The target is an AsnC-family transcriptional regulator from Pseudomonadota, or possibly one domain of it.

Target sequence: MSSPCVFVQIRCRPGTTYRVAEAIALKEIHSELYSTSGDWDLLMKLYIPEGADIGHFINEQLLDIPEIERSLTTLTFKAF

Starting minibinder sequence: GEYTLTLENPRPYSDADEYDYEGDLNGGAFFHLVFKDGLYYLYVYDEDDEEIFEEEFKTFQEAAEVLVEEFLQ

Backbone model:
């Protein structure tokens, strides 16, 4: 399956969204990163590097950011 | 829908010996995808919490393909 993009929604501990966004920016993995309203604080769009395992790649990037309370990955299989 | 698969990632700095991704499927069914010892174990449960599928995969992508093809039609 050739690489459509992946979206990750991130919920941060209250008051930490800017610090989490900064930590993600330092990893240089995303094509886009936005703050959002509602139940989630950040929305990240990224493309998985060729040859990388999707679960490992995303999980390894996020596990060392302790202010992340929850995150949700949406894989896409087709662009229109 | 049939063109996306959504799952919740493991929480950071968990003390668990394994990673557990989870998500909903059609009809009240749901799944857990557990990474342990270099393999992905896919468990699917129906709306009554009964296990209806179990299989191991080498990659996340292989497990995701099964979810989409078999359970997200």

All structures and effects on binding described here are computed predictions, not measurements.

Trial 1 introduced Y3F and E8H into the starting design and was predicted to impair binding severely. Binder Tyr3 had formed a backbone hydrogen bond with target Phe77 and rested against Lys78 and Phe80, while Glu8, on the binder's first strand, had made a salt bridge with target Arg70. The variant could not be placed reliably. Replacing the acid with a mostly neutral histidine was a plausible cause, although neither change was tested alone.

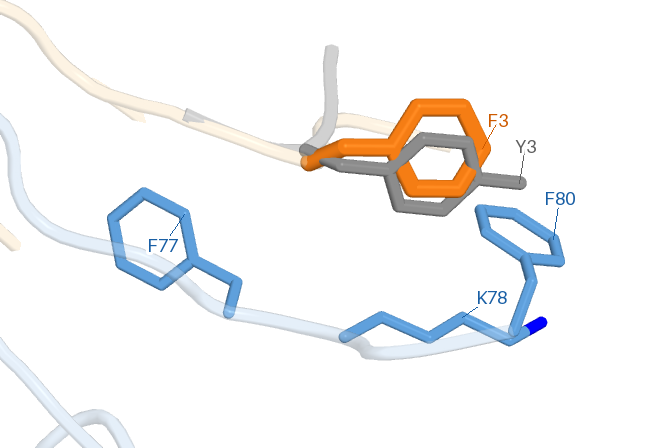
Y3F beside target Phe77, Lys78 and Phe80, with the old side chain gray, the new one orange and target residues blue. The close-ups each come from a single predicted structure, whose polar contacts are dashed; the text follows the consensus of the predictions, so the two can differ.

In trial 2, Y13E and Y21E made the modelled interaction much weaker. Binder Tyr13, in a loop, had lain against target Asp64 and Pro66, and Tyr21, on the second strand, against target Gly55; both had hydrogen-bonded to the target's backbone. No dependable binding mode remained. The glutamates removed aromatic surface, and Glu13 may have been repelled by target Asp64.

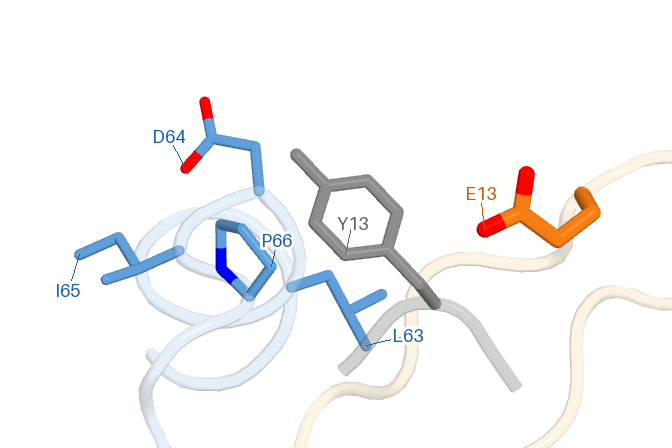
Y13E, overlaid on the earlier pose, with target Leu63, Asp64, Ile65 and Pro66.

Trial 3 tested N9T alone, which was predicted to be very harmful. Binder Asn9 had paired with the backbone of target Ser71 and made further hydrogen bonds to Ser71 and Thr73. The variant's position was uncertain, but the shorter, branched threonine presumably could not reproduce those side-chain bonds.

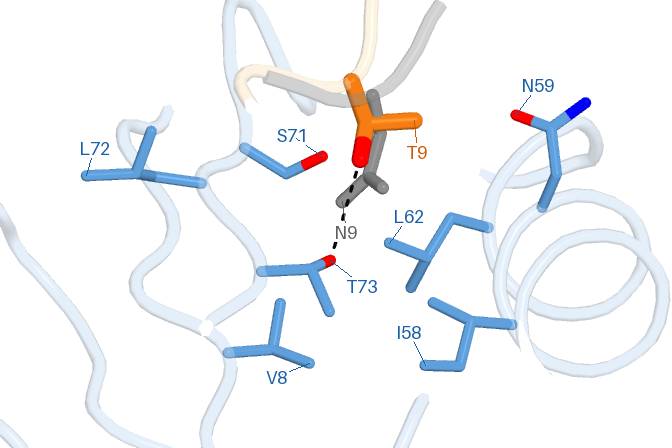
N9T with target Asn59, Leu62, Ser71 and Thr73.

Trial 4 combined N9M with F60R, and predicted binding fell sharply. Methionine lacked the hydrogen-bonding amide of binder Asn9, and arginine put a charge where Phe60, in the binder's helix, had covered target Ile54 and Gly55. Either could explain why no credible complex emerged.

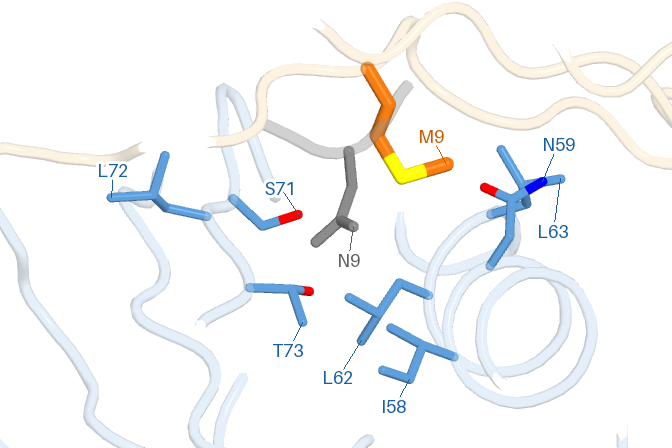
N9M, overlaid on the earlier pose, with target Asn59, Leu62, Ser71 and Thr73.

In trial 5, P10N, D15T and A16K were predicted to improve binding, and all were carried into the baseline. Binder Asn10 gave up the proline's contact with target Asn59, but Thr15, in the following loop, gained a backbone hydrogen bond to that residue. Binder Lys16 only grazed the target. Binder Arg11 now bonded to the backbone of target Leu62, Ile65 and Ile68, while binder Asn9 lost its side-chain bonds. The loop appeared to have resettled, and no single change could be credited.

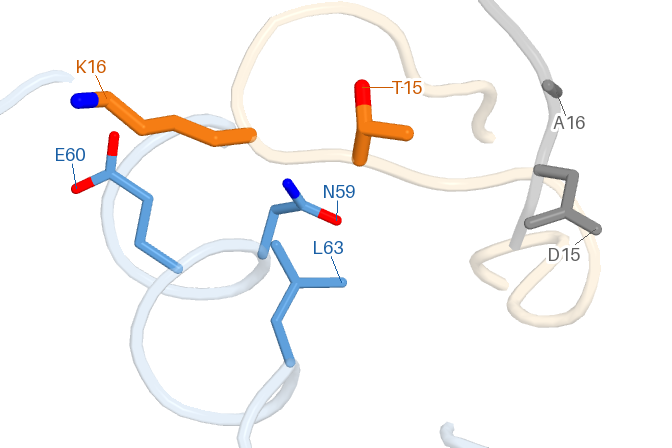
A16K and D15T near target Asn59, Glu60 and Leu63, with the old binder overlaid on the new pose.

Trial 6 introduced T6Y and T15Y, which were predicted to weaken binding. Binder Tyr6 lay against target Leu72 and Thr74 but lacked the threonine's hydrogen bond to Thr74, whereas Tyr15 kept the backbone bond to target Asn59. Binder Tyr3 also lost its hold on the target's C-terminal residues. Added bulk seemed to bring little in return.

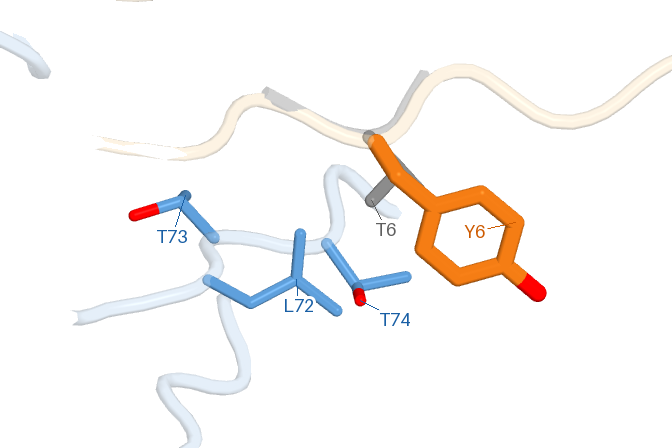
T6Y with target Leu72, Thr73 and Thr74.

With R11L alone, in trial 7, the modelled interaction became stronger, and the baseline was updated. Binder Arg11 had hydrogen-bonded to the target's backbone and touched Ile68 and Arg70. Leucine instead nestled among target Leu62, Leu63 and Ile68, contacted Glu69 through Ser71, and paired with the backbone of Glu69. This hydrophobic patch probably suited a nonpolar side chain, enough to outweigh the loss of the arginine's bonds and of binder Tyr3's contacts.

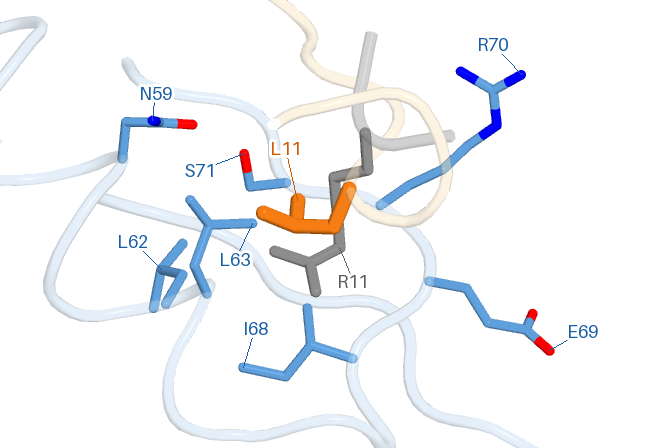
R11L with target Leu62, Leu63, Ile68, Glu69, Arg70 and Ser71.

Trial 8 brought together T6N, N10W and Y21E and was predicted to impair binding. Binder Asn6 hydrogen-bonded to target Thr74, and Trp10 touched target Arg70 as the asparagine had. Binder Glu21 bonded to target Asn59 but abandoned Gly55, and binder Tyr19 and Thr15 lost contacts with Gly55 and Asn59, respectively. Uncovering this part of the target's helix may have been the main cost.

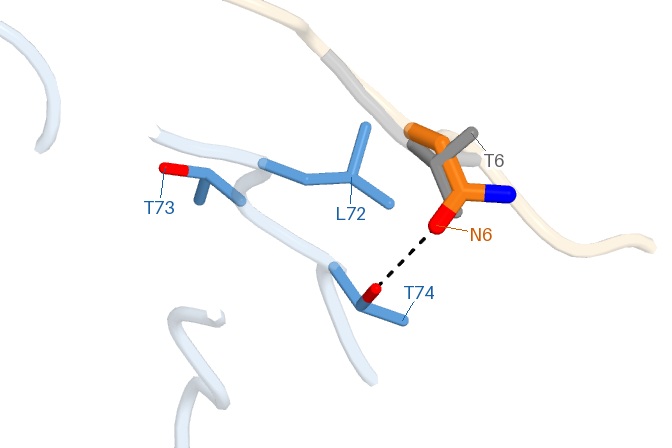
T6N with target Leu72, Thr73 and Thr74.

In trial 9, N10D and Y21F were predicted to be harmless but no improvement, so neither was kept. Binder Asp10 formed a salt bridge with target Arg70, while Phe21 still covered target Gly55 but lost the tyrosine's hydrogen bond. Gain and loss may have cancelled, or both may have been minor.

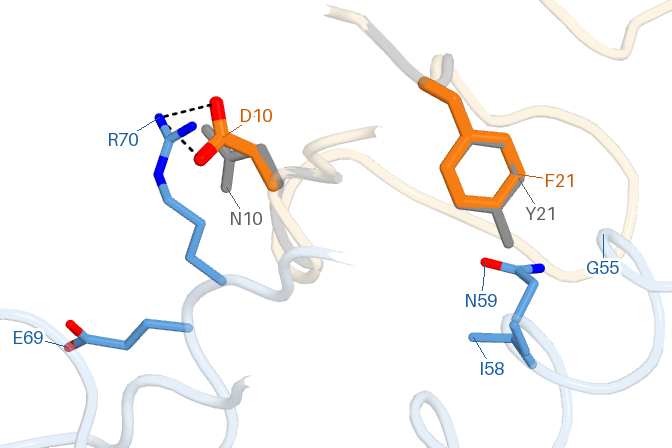
Y21F and N10D with target Gly55, Asn59, Glu69 and Arg70.

Trial 10 tested L5P, L11K and K16A, which were predicted to weaken binding greatly. Binder Pro5 still touched target Phe77 but lost the leucine's packing and backbone bond with target Leu75; proline has no amide hydrogen to offer a neighbouring strand. Binder Lys11 bonded to the target's backbone but no longer contacted Leu62, and position 16 remained peripheral. The first two changes were the likelier causes.

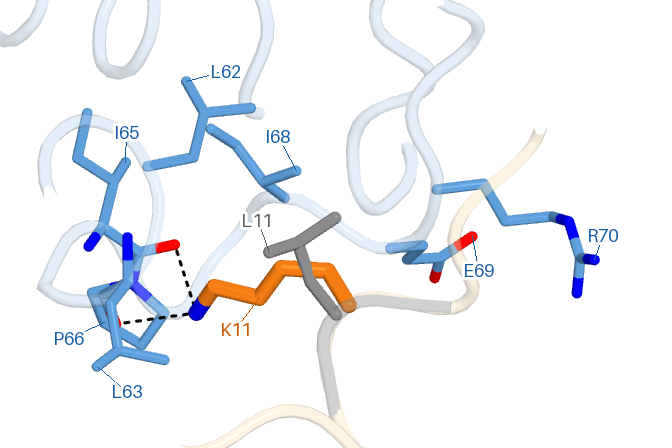
L11K with target Leu62, Leu63, Ile65, Ile68 and Glu69.

The changes in trial 11, N9D, S14K and Y21L, were predicted to be highly harmful. Binder Asn9 had paired with target Ser71, Ser14 had only skirted the target, and Tyr21 had covered target Gly55. No trustworthy arrangement was found. A poorly solvated charge at position 9 or the missing ring at position 21 might have been responsible.

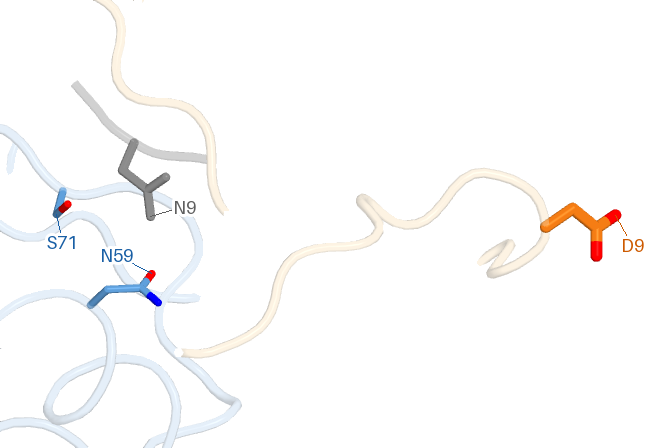
N9D, overlaid on the earlier pose, with target Asn59 and Ser71.

In trial 12, L11R and T15D restored two starting residues, and the modelled interaction became far weaker. Binder Arg11 kept the backbone pairing with target Glu69 but traded packing against Leu62 for a hydrogen bond and withdrew from Arg70 and Ser71. Binder Asp15 lost the bond to target Asn59. The result agreed with the preference for leucine seen in trial 7.

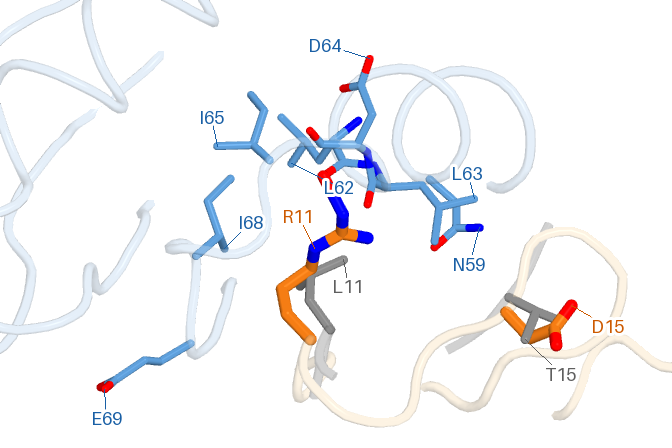
L11R and T15D with target Asn59, Leu62, Leu63, Ile68 and Glu69.

Trial 13 paired T6N with Y13K and was predicted to strengthen binding; both entered the baseline. Binder Asn6 replaced the threonine's packing on target Leu72 and Thr74 with a hydrogen bond to Thr74, and binder Tyr3 regained target Phe77, Lys78 and Phe80. Position 13 had no lasting contact before or after, so any contribution from it was presumably indirect. The outcome also suggested that T6N had not caused the decline in trial 8.

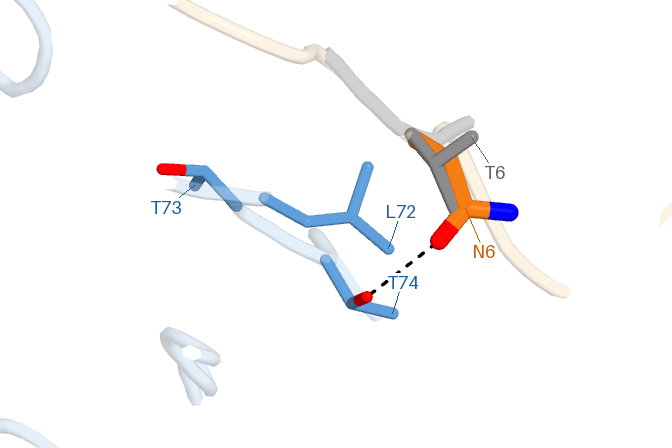
T6N beside target Leu72, Thr73 and Thr74.

G1S and N9Q, in trial 14, were predicted to be helpful and were likewise adopted. Binder Gln9 preserved the backbone pairing with target Ser71 and added a hydrogen bond to target Asn59, while binder Leu11 lost its contact with Ser71. Binder position 1 stayed clear of the target. The longer amide, bridging the target's strand and helix, was the more likely source of the gain.

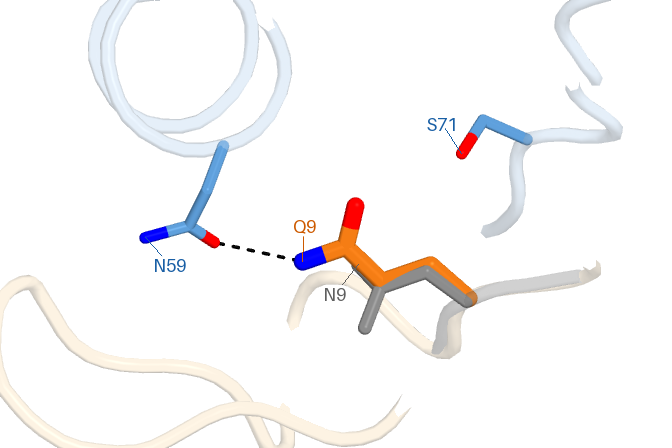
N9Q with target Asn59 and Ser71.

Trial 15 introduced E8V, P12I and Q61G, and binding was predicted to be badly impaired. Binder Glu8 had contacted target Trp40 and formed the salt bridge with Arg70, Pro12 had touched target Glu69, and Gln61 had engaged target Ala52 and Ile54. The variant's placement was unreliable. Valine could not form the salt bridge, and glycine removed a contacting side chain and may have loosened the binder's helix.

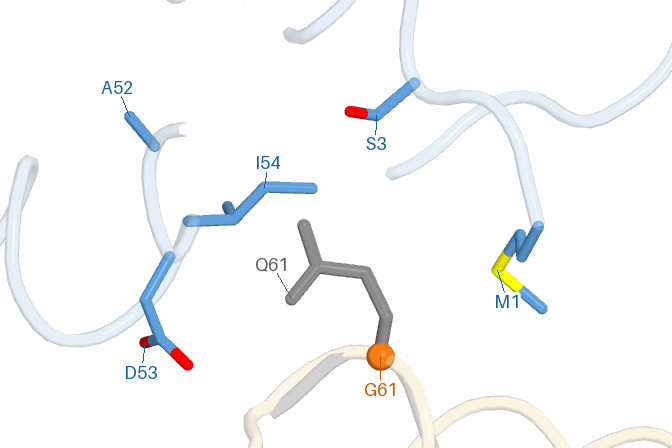
Q61G, overlaid on the earlier pose, with target Ala52, Asp53 and Ile54.

In trial 16, E8M, S14D and Y19W left the modelled interaction much weaker. Methionine again removed the partner of target Arg70, while binder Ser14 had been marginal. Binder Tyr19 had fitted against target Gly55, His56 and Asn59 and bonded to the His56 backbone, which the larger tryptophan may have been unable to do. Without a well-defined complex, these explanations remained tentative.

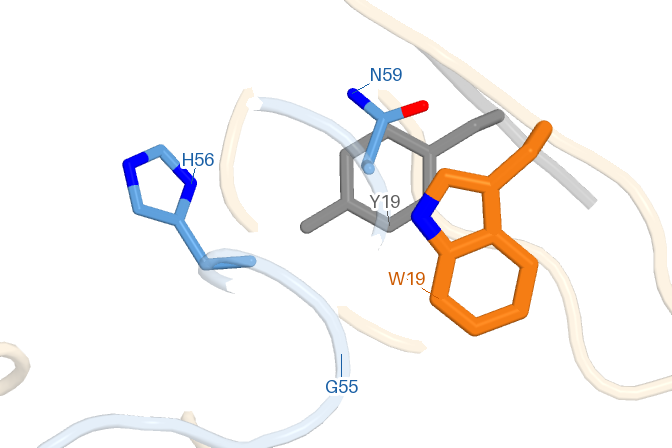
Y19W, overlaid on the earlier pose, with target Gly55, His56 and Asn59.

Trial 17 tested P12I and T15S, which left predicted binding essentially unchanged and were not retained. Binder Ile12 touched target Glu69 as proline had, and Ser15 kept the backbone bond to target Asn59, although binder Glu22 lost a salt bridge with target Arg70. This tolerance pointed to E8V or Q61G as the problem in trial 15.

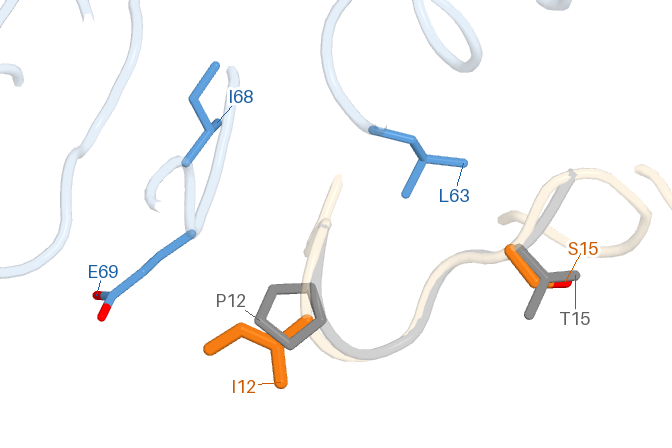
T15S and P12I with target Leu63, Ile68 and Glu69.

In trial 18, L5R and Q9Y were predicted to harm binding severely. Arginine put a charge where binder Leu5 had met the nonpolar target residues Leu75 and Phe77, and tyrosine put a bulky ring where binder Gln9 had bonded to target Asn59. Either mismatch could account for the failure to find a convincing binding mode.

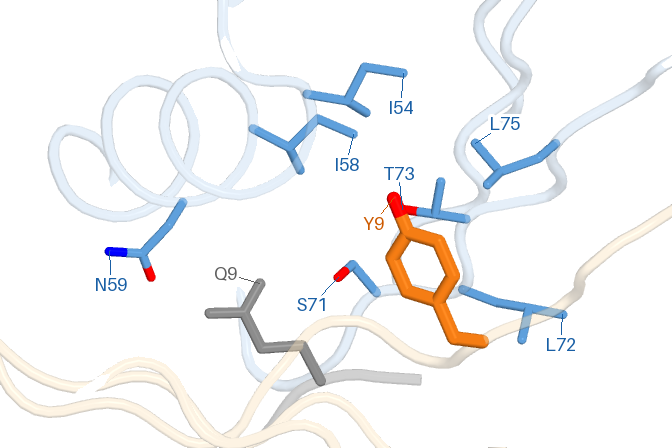
Q9Y, overlaid on the earlier pose, with target Ile58, Asn59, Ser71 and Thr73.

Trial 19 combined Y3K and L7H and was predicted to weaken binding. Binder Lys3 lost the backbone bond to target Phe77 and only brushed it. Binder His7 kept the leucine's pairing with target Thr73 and its contact with Leu75, but was more polar, and binder Glu8 lost its packing against target Arg70. Fraying at the start of the binder's strand may have contributed.

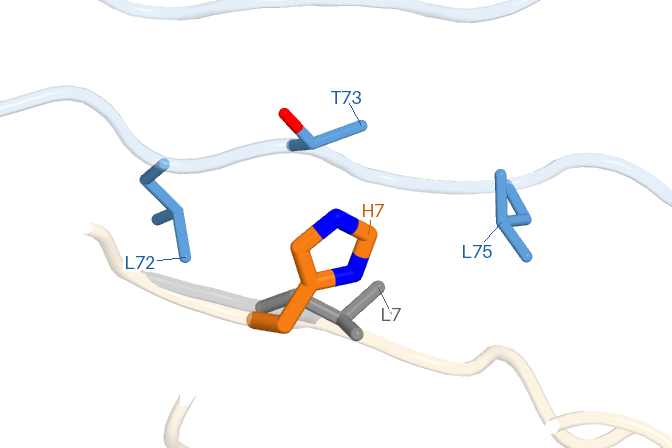
L7H with target Leu72, Thr73 and Leu75.

The best design was that of trial 14, carrying G1S, T6N, N9Q, P10N, R11L, Y13K, D15T and A16K. It was predicted to bind far better than the starting design, with a confidently modelled interface.

Final sequence: SEYTLNLEQNLPKSTKDEYDYEGDLNGGAFFHLVFKDGLYYLYVYDEDDEEIFEEEFKTFQEAAEVLVEEFLQ

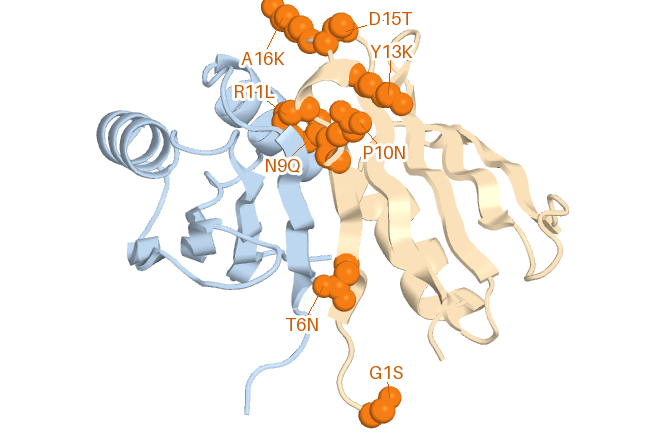
The final complex, with the target pale blue, the binder pale orange and the changed side chains as orange spheres.

Overall, the predictions favored a binder strand paired with the target's backbone, with binder positions 3, 5, 7, 9 and 11 meeting target Phe77, Leu75, Thr73, Ser71 and Glu69. Along it, they favored leucines at 5 and 7 against target Leu75, asparagine at 6 facing target Thr74, glutamate at 8 opposite target Arg70, and glutamine at 9 reaching target Asn59. The clearest isolated gain came from leucine at 11, in the patch formed by target Leu62, Leu63 and Ile68. A second surface, from target Ala52 to Asn59, was served by the binder's aromatic residues at 19, 21, 40 and 60, by Gln61, and by a backbone bond from threonine or serine at 15.

The predictions argued against proline or charge at binder position 5, charge at 11, loss of the acid at 8, and loss of the rings at 21 and 60. At position 9, only asparagine and glutamine appeared in favored designs. Most of these cautions came from combined changes and were therefore less certain than the results for N9T and R11L.